The target is HpxZ, an oxalurate catabolism protein from Alphaproteobacteria.

Target sequence: MELNNPETLRQVEACSDLYERALAENDVQVLDDLFWNGPEVVRYGVGENLYGAEEIAAFRRSRKGGSPPRRNLRRTITAIGNESAVVSLEFQREGSDRIGRQMQTWIRTDNGWKILAAHVSLMAARPETERPAL

Starting sequence of the 68-residue minibinder: DIEAIVNYYMDKFEDAIGFDPEFFDAEVLKLLRKYRRKLRKILEKGKPEEAEELYEKYLRKYRRMRER

The predicted pose of the binder on its target:
């Protein structure tokens, strides 16, 4: 088992860049294409658990609005051999104090790299005892 | 800081509704923009005591939206 083979890192980084660009542009077709097109793929969002490509595609089609702009604060890519990788990303949306986290497992397929697992979460909101005052 | 209070309530609201930061429902996004706008306005008018009532009002609006 080899970690962080440079060629594999370059390939996964390019895919991660494509995902982030497609998200920023609300390019639904590209986003759907980057997910594994089988029953094995899983996405856990903040408010939903999606099992299989059909549920993920249906969920995304039901979302016709754009994405709020976000800054990517930190990205870590760990490649495992030449056929899988984990992309971990911290982000901050415009108008939010909360740090968001996205973790994706990518696999190499005959049709390019695809997301096999994804998890998106937001760090907890500020407790009421820390409510800012005017 | 008005923006700090706005962000506090927006974060609290998003947490309460399980808002997905990558996949937006257009109606939910519209609701969030309207809520943010109204919240900022009451704070700019010096009426911070109305913020909690506005929060509960918008939670009720969200819940009705989801029931349809």
């Amino acid at each position: 088992m080899e970690l962080n083979n440079p060629e594999t890192l370059r390939q996964v980084e390019a895919c991660s860049d494509l995902y982030e660009r497609a998200l920023a542009e609300n390019d639904v077709q590209v986003l759907d294409d980057l997910f594994w097109n089988g029953p094995e793929v899983v996405r856990y969002g903040v408010g939903e658990n999606l099992y299989g490509a059909e549920e993920i595609a249906a969920f995304r089609r039901s979302r016709k609005g754009g994405s709020p702009p976000r800054r990517n604060l930190r990205r870590t890519i760990t490649a495992i051999g030449n056929e899988s990788a984990v992309v971990s990303l911290e982000f901050q949306r415009e108008g939010s104090d909360r740090i968001g986290r996205q973790m994706q497992t990518w696999i190499r397929t005959d049709n390019g790299w695809k997301i096999l697992a994804a998890h998106v979460s937001l760090m907890a909101a500020r407790p009421e005892t820390e409510r800012p005052a005017l | 800081d008005i923006e700090a209070i706005v962000n506090y309530y927006m974060d609290k609201f998003e947490d309460a509704i399980g808002f997905d930061p990558e996949f937006f429902d257009a109606e939910v996004l519209k609701l969030l923009r309207k809520y943010r706008r109204k919240l900022r306005k009451i704070l700019e008018k010096g009426k911070p005591e109305e913020a909690e009532e506005l929060y509960e009002k918008y939670l009720r609006k969200y819940r009705r939206m989801r029931e349809r």

The site on HpxZ combines nonpolar residues (L23, F59, F91, V120, L122) with several arginines (R43, R63, R70, R93, R98), a loop from K64 to P68, and the C-terminal tail. All structures and changes in binding described here come from a computer model's assessment of predicted interfaces, not from measurement. Each trial mutates the parent sequence, meaning the best binder so far.

## Trial 1: Position 26

Q: What happens on changing A to K at position 26, in the binder's second helix?

A: Predicted affinity is essentially unchanged. Alanine only grazes target G65, whereas lysine rests against K64 and G65. The extra contact may be offset by bringing two lysines together. The parent sequence stays.

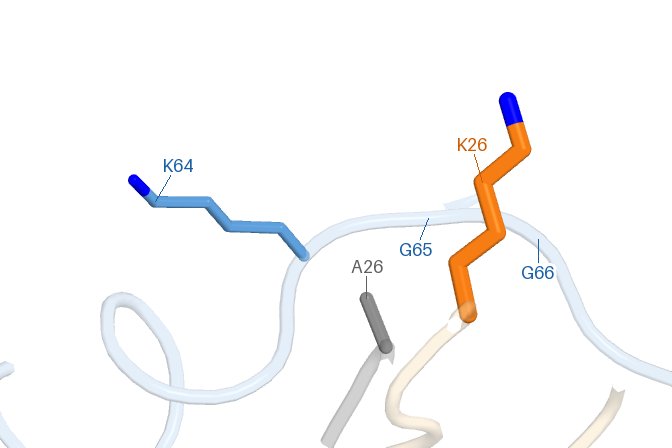
A to K at position 26 beside target K64, G65 and G66, with the old side chain gray, the new one orange and target residues blue. These views use one predicted model apiece and draw its polar contacts as dashes; only those that persist from model to model count as bonds in the text.

## Trial 2: Position 8

Q: How does Y to V at position 8, in the first helix, affect binding?

A: Predicted binding is about the same. Tyrosine lies against target R126, E128, R131 and P132, while valine makes no lasting contact. These tail contacts may contribute little, or gains elsewhere, including a salt bridge from binder D11 to target R98, may compensate. The mutation is not kept.

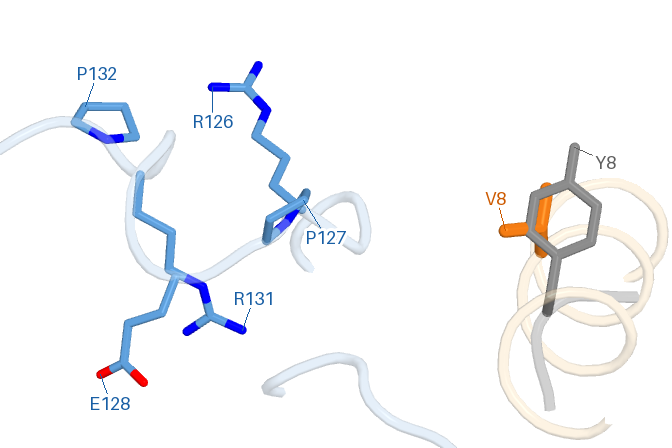
Y to V at position 8, with target R126, E128, R131 and P132.

## Trial 3: Positions 22 and 24

Q: What follows from E to K at position 22 with F to L at position 24, both in the loop after the first helix?

A: The pair is expected to reduce affinity, and the variant cannot be placed reliably on the target. In the parent sequence, E22 forms salt bridges with target R43 and R70, and F24 lies along target G66 to P68. Lysine would plausibly be repelled by those arginines, but neither mutation is isolated. Both are dropped.

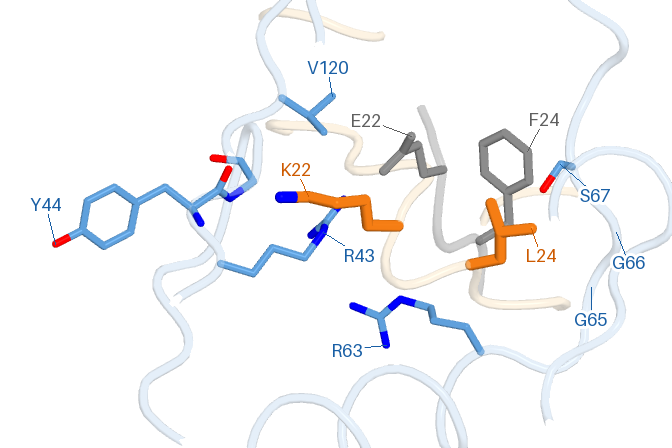
E to K at position 22 and F to L at position 24, laid onto the parent's pose near target R43, G66, S67 and V120.

## Trial 4: Positions 23 and 24

Q: In the same loop, what do F to M at position 23 and F to T at position 24 do?

A: Predicted affinity rises sharply. Methionine keeps phenylalanine's contacts with target R43, F59, R60 and R63, and its backbone hydrogen-bonds to R63. Position 24 trades a backbone bond to target K64 for bonds to the backbone of G65 and G66, made through both threonine's main chain and its hydroxyl.

Glycines leave their backbone accessible, which probably suits a small polar partner, although the credit cannot be divided between the mutations. Both enter the parent sequence.

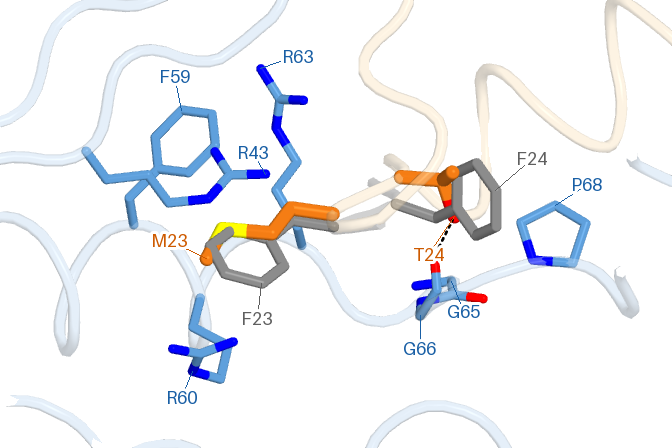
F to M at position 23 and F to T at position 24, with target R43, F59, R63, G65 and G66.

## Trial 5: Position 29

Q: What is the effect of L to F at position 29, in the second helix?

A: Predicted binding is weaker. Leucine sits against target G65, while phenylalanine meets P68 instead. The ring may fit this loop less well, and a new salt bridge from binder D25 to target R63 does not make up the difference. Leucine stays.

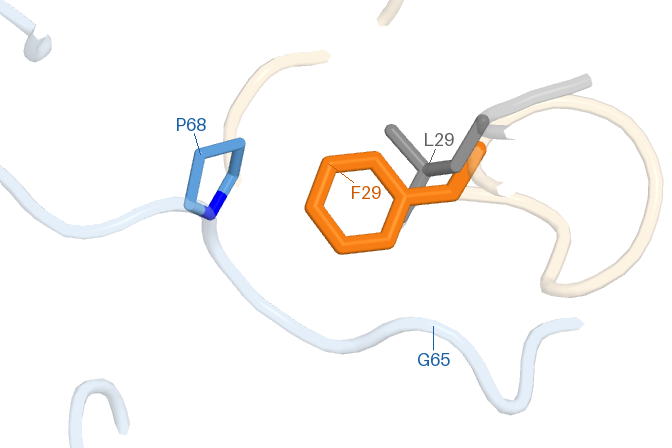
L to F at position 29, with target G65 and P68.

## Trial 6: Positions 26 and 29

Q: What if the second helix takes both A to K at position 26 and L to W at position 29?

A: The combination is predicted to destabilize the complex greatly. Alanine's contact with target K64 becomes a glancing one with lysine, and position 29 shifts from target G65 to P68. Binder D11 also loses its salt bridge to target R98. Since the lysine was neutral on the starting sequence, tryptophan is the likelier cause. Neither is kept.

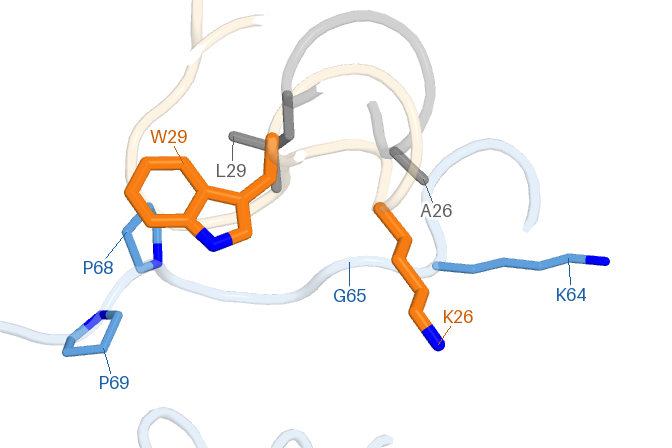
A to K at position 26 and L to W at position 29, with target K64, G65, P68 and P69.

## Trial 7: Position 11

Q: How does the binder fare with D to N at position 11, in the first helix?

A: This mutation is expected to enhance affinity. Aspartate forms a salt bridge with target R98, whereas asparagine hydrogen-bonds to both D97 and R98. A neutral amide can donate and accept hydrogen bonds, so it probably suits this adjacent acid and base better than a carboxylate that D97 would repel. N11 joins the parent sequence.

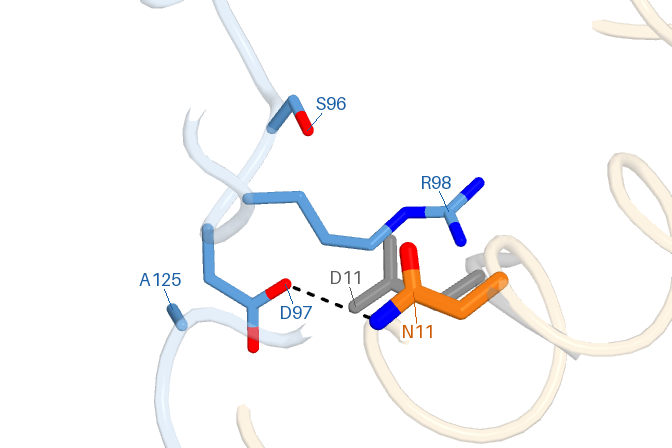
D to N at position 11, with target S96, D97, R98 and A125.

## Trial 8: Positions 20 and 36

Q: What comes of D to L at position 20, in the loop, with R to K at position 36, in the second helix?

A: Predicted affinity falls steeply, and no dependable binding arrangement emerges. In the parent sequence, D20 forms a salt bridge with target R43, and R36 hydrogen-bonds to the backbone of target G95. Leucine cannot supply the charge, and the shorter lysine may not reach, so either could be responsible. Both are discarded.

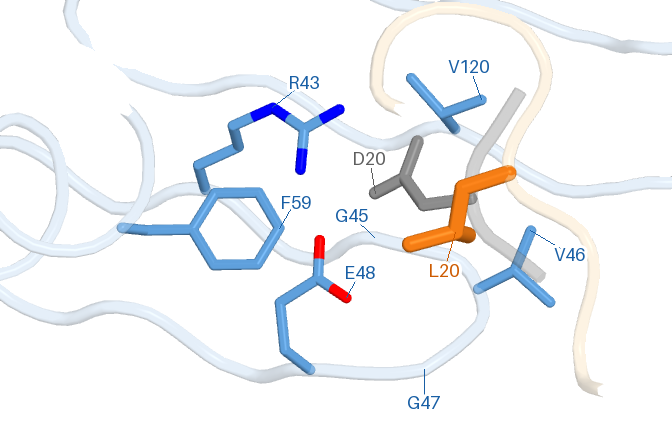
D to L at position 20, with target R43, V46, E48 and F59.

## Trial 9: Position 29

Q: What does L to W at position 29 do by itself?

A: Predicted binding is much weaker. Contact again moves from target G65 to P68, and binder P21 loses touch with target R93 and L122. The bulky ring may push the binder's loop out of place, which would also explain trial 6. The parent sequence stands.

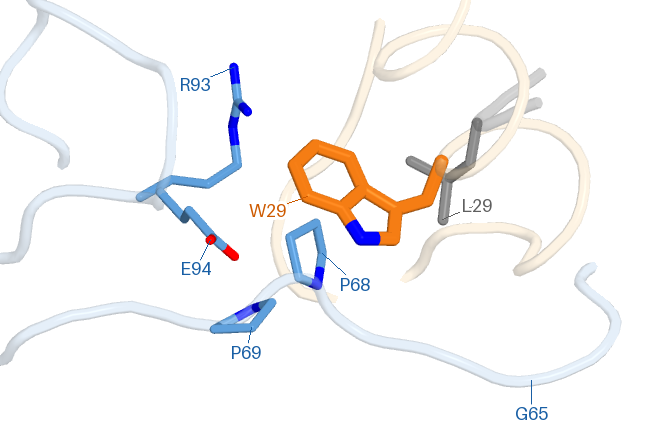
L to W at position 29, with target G65, P68, P69 and R93.

## Trial 10: Position 19

Q: How does F to L at position 19, in the loop, change the complex?

A: It is predicted to destabilize the complex. Phenylalanine lies against target R93, while leucine only brushes R93 and V46. Binder P21 and T24 also lose contacts. A flat ring probably suits the arginine and helps seat the binder's loop, and F19 is retained.

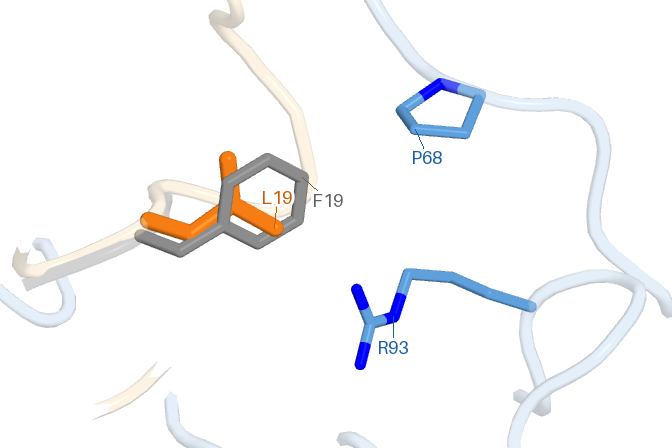
F to L at position 19, with target P68 and R93.

## Trial 11: Position 14

Q: What results from E to Q at position 14, in the first helix?

A: Predicted affinity falls a long way. Glutamate's salt bridges with target R93 and R98 give way to a hydrogen bond to R93, and binder N11 loses its bond to R98. Unlike position 11, this position engages a pair of arginines, so its negative charge appears important. Glutamate stays.

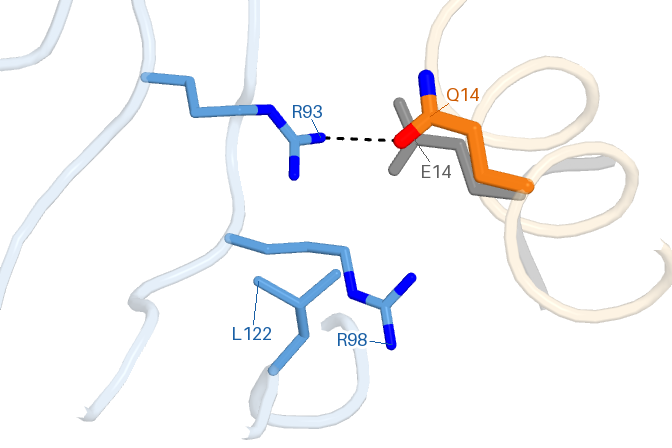
E to Q at position 14, with target R93, R98 and L122.

## Trial 12: Position 22

Q: What does E to Q at position 22, in the loop, do?

A: Predicted binding hardly changes. Glutamine gives up the salt bridges with target R43 and R70 but hydrogen-bonds to R43. It also keeps the bonds to target Y19 and Q102 and the contacts with L23 and V120. Shape and hydrogen bonding may matter more than negative charge in this partly nonpolar pocket. The parent sequence keeps E22.

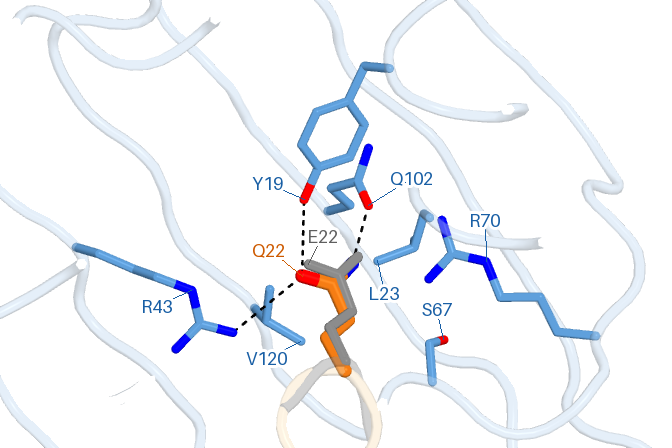
E to Q at position 22, with target Y19, L23, R43, R70, Q102 and V120.

## Trial 13: Positions 29 and 66

Q: What happens when L to F at position 29 accompanies R to V at position 66, in the third helix?

A: Together they are expected to reduce affinity greatly. Phenylalanine again trades target G65 for P68. Valine removes a like-charge pairing with target R63 but makes no stable contact. These contacts do not explain why the loss exceeds that of trial 5, which had a different parent sequence. Neither mutation is carried forward.

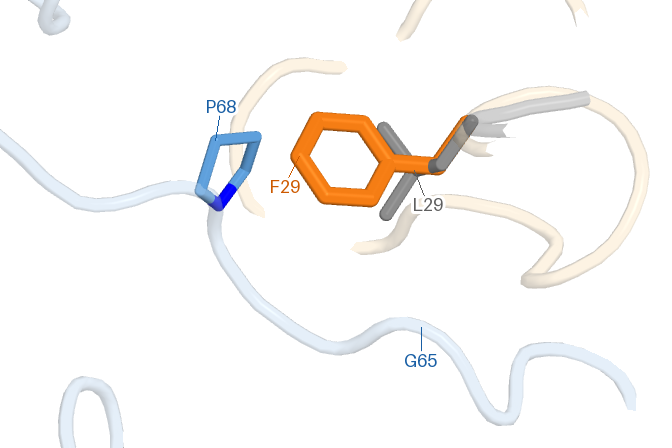
L to F at position 29, beside target G65 and P68.

## Trial 14: Positions 19 and 49

Q: What is the effect of F to Y at position 19 with E to D at position 49, in the third helix?

A: Predicted binding is weaker. Phenylalanine's contact with target R93 loosens, with tyrosine only skimming V46, P68 and R93. Neither acid at position 49 engages the target steadily, so the added hydroxyl is the likelier, though unproven, cause. The parent sequence is unchanged.

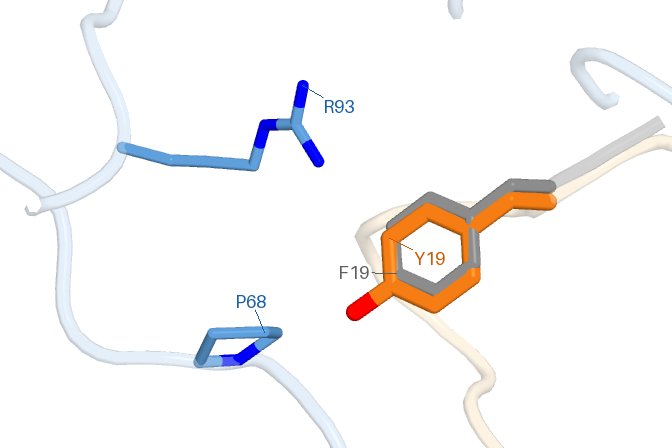
F to Y at position 19, with target P68 and R93.

## Trial 15: Position 24

Q: How does T to L at position 24, in the loop, affect the complex?

A: It is predicted to destabilize the complex severely. Leucine touches target G66, S67 and P68 but loses threonine's hydrogen bonds to the backbone of K64, G65 and G66. This suggests that the hydroxyl and small size let the two loops pair closely. Threonine remains.

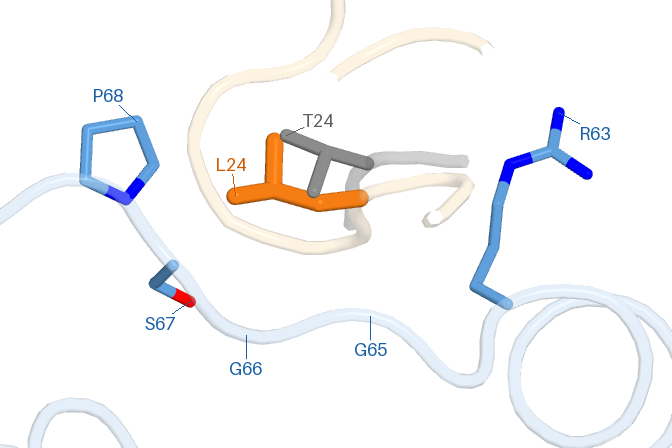
T to L at position 24, with target G65, G66, S67 and P68.

## Trial 16: Positions 9 and 23

Q: What follows from Y to I at position 9, in the first helix, with M to R at position 23, in the loop?

A: Predicted affinity falls sharply. Isoleucine loses tyrosine's hydrogen bond to target R131. Arginine still touches target F59 and R63 and bonds to S62, but gives up methionine's contacts with R43 and R60. A positive charge probably sits poorly among these arginines, though either mutation could contribute. Both are rejected.

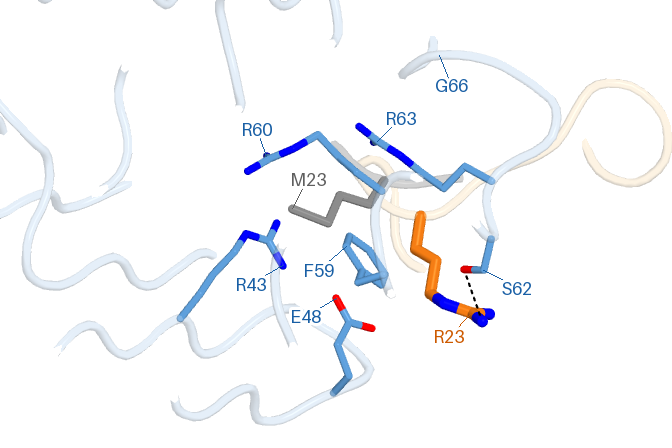
M to R at position 23, with target R43, F59, R60, S62 and R63.

## The resulting design

The best design overall is: DIEAIVNYYMNKFEDAIGFDPEMTDAEVLKLLRKYRRKLRKILEKGKPEEAEELYEKYLRKYRRMRER

It carries D to N at position 11, F to M at position 23 and F to T at position 24, and its predicted binding is much stronger than that of the starting sequence.

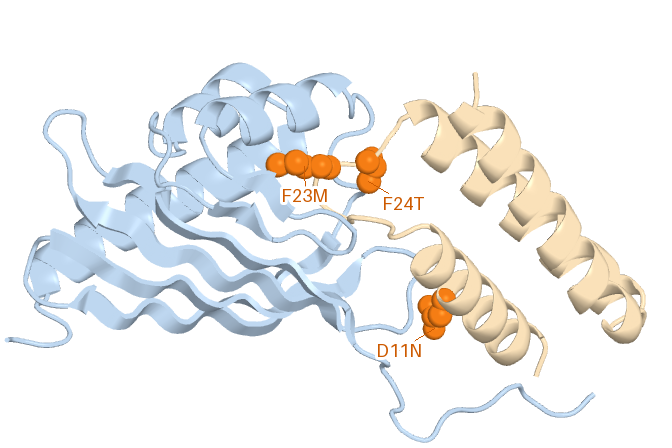
The final complex, with the target pale blue, the binder pale orange and the side chains that differ from the start as orange spheres.

The predictions favor an interface built on binder loop positions 19 to 24. They prefer threonine at 24 against the target's glycine backbone, phenylalanine at 19 against target R93, and glutamate or glutamine at 22. Binder P21 covers target F91, V120 and L122 but is never varied. An acid at 20 and uncharged, flexible methionine at 23 also appear suitable, on the evidence of paired mutations only.

In the helices, the predictions favor a negative charge at 14 for target R93 and R98, a neutral amide at 11 for target D97 and R98, and leucine at 29 for target G65. They argue against aromatic rings at 29, leucine at 19 or 24, neutralizing position 14 and, less certainly, tyrosine at 19 or positive charges at 22 and 23.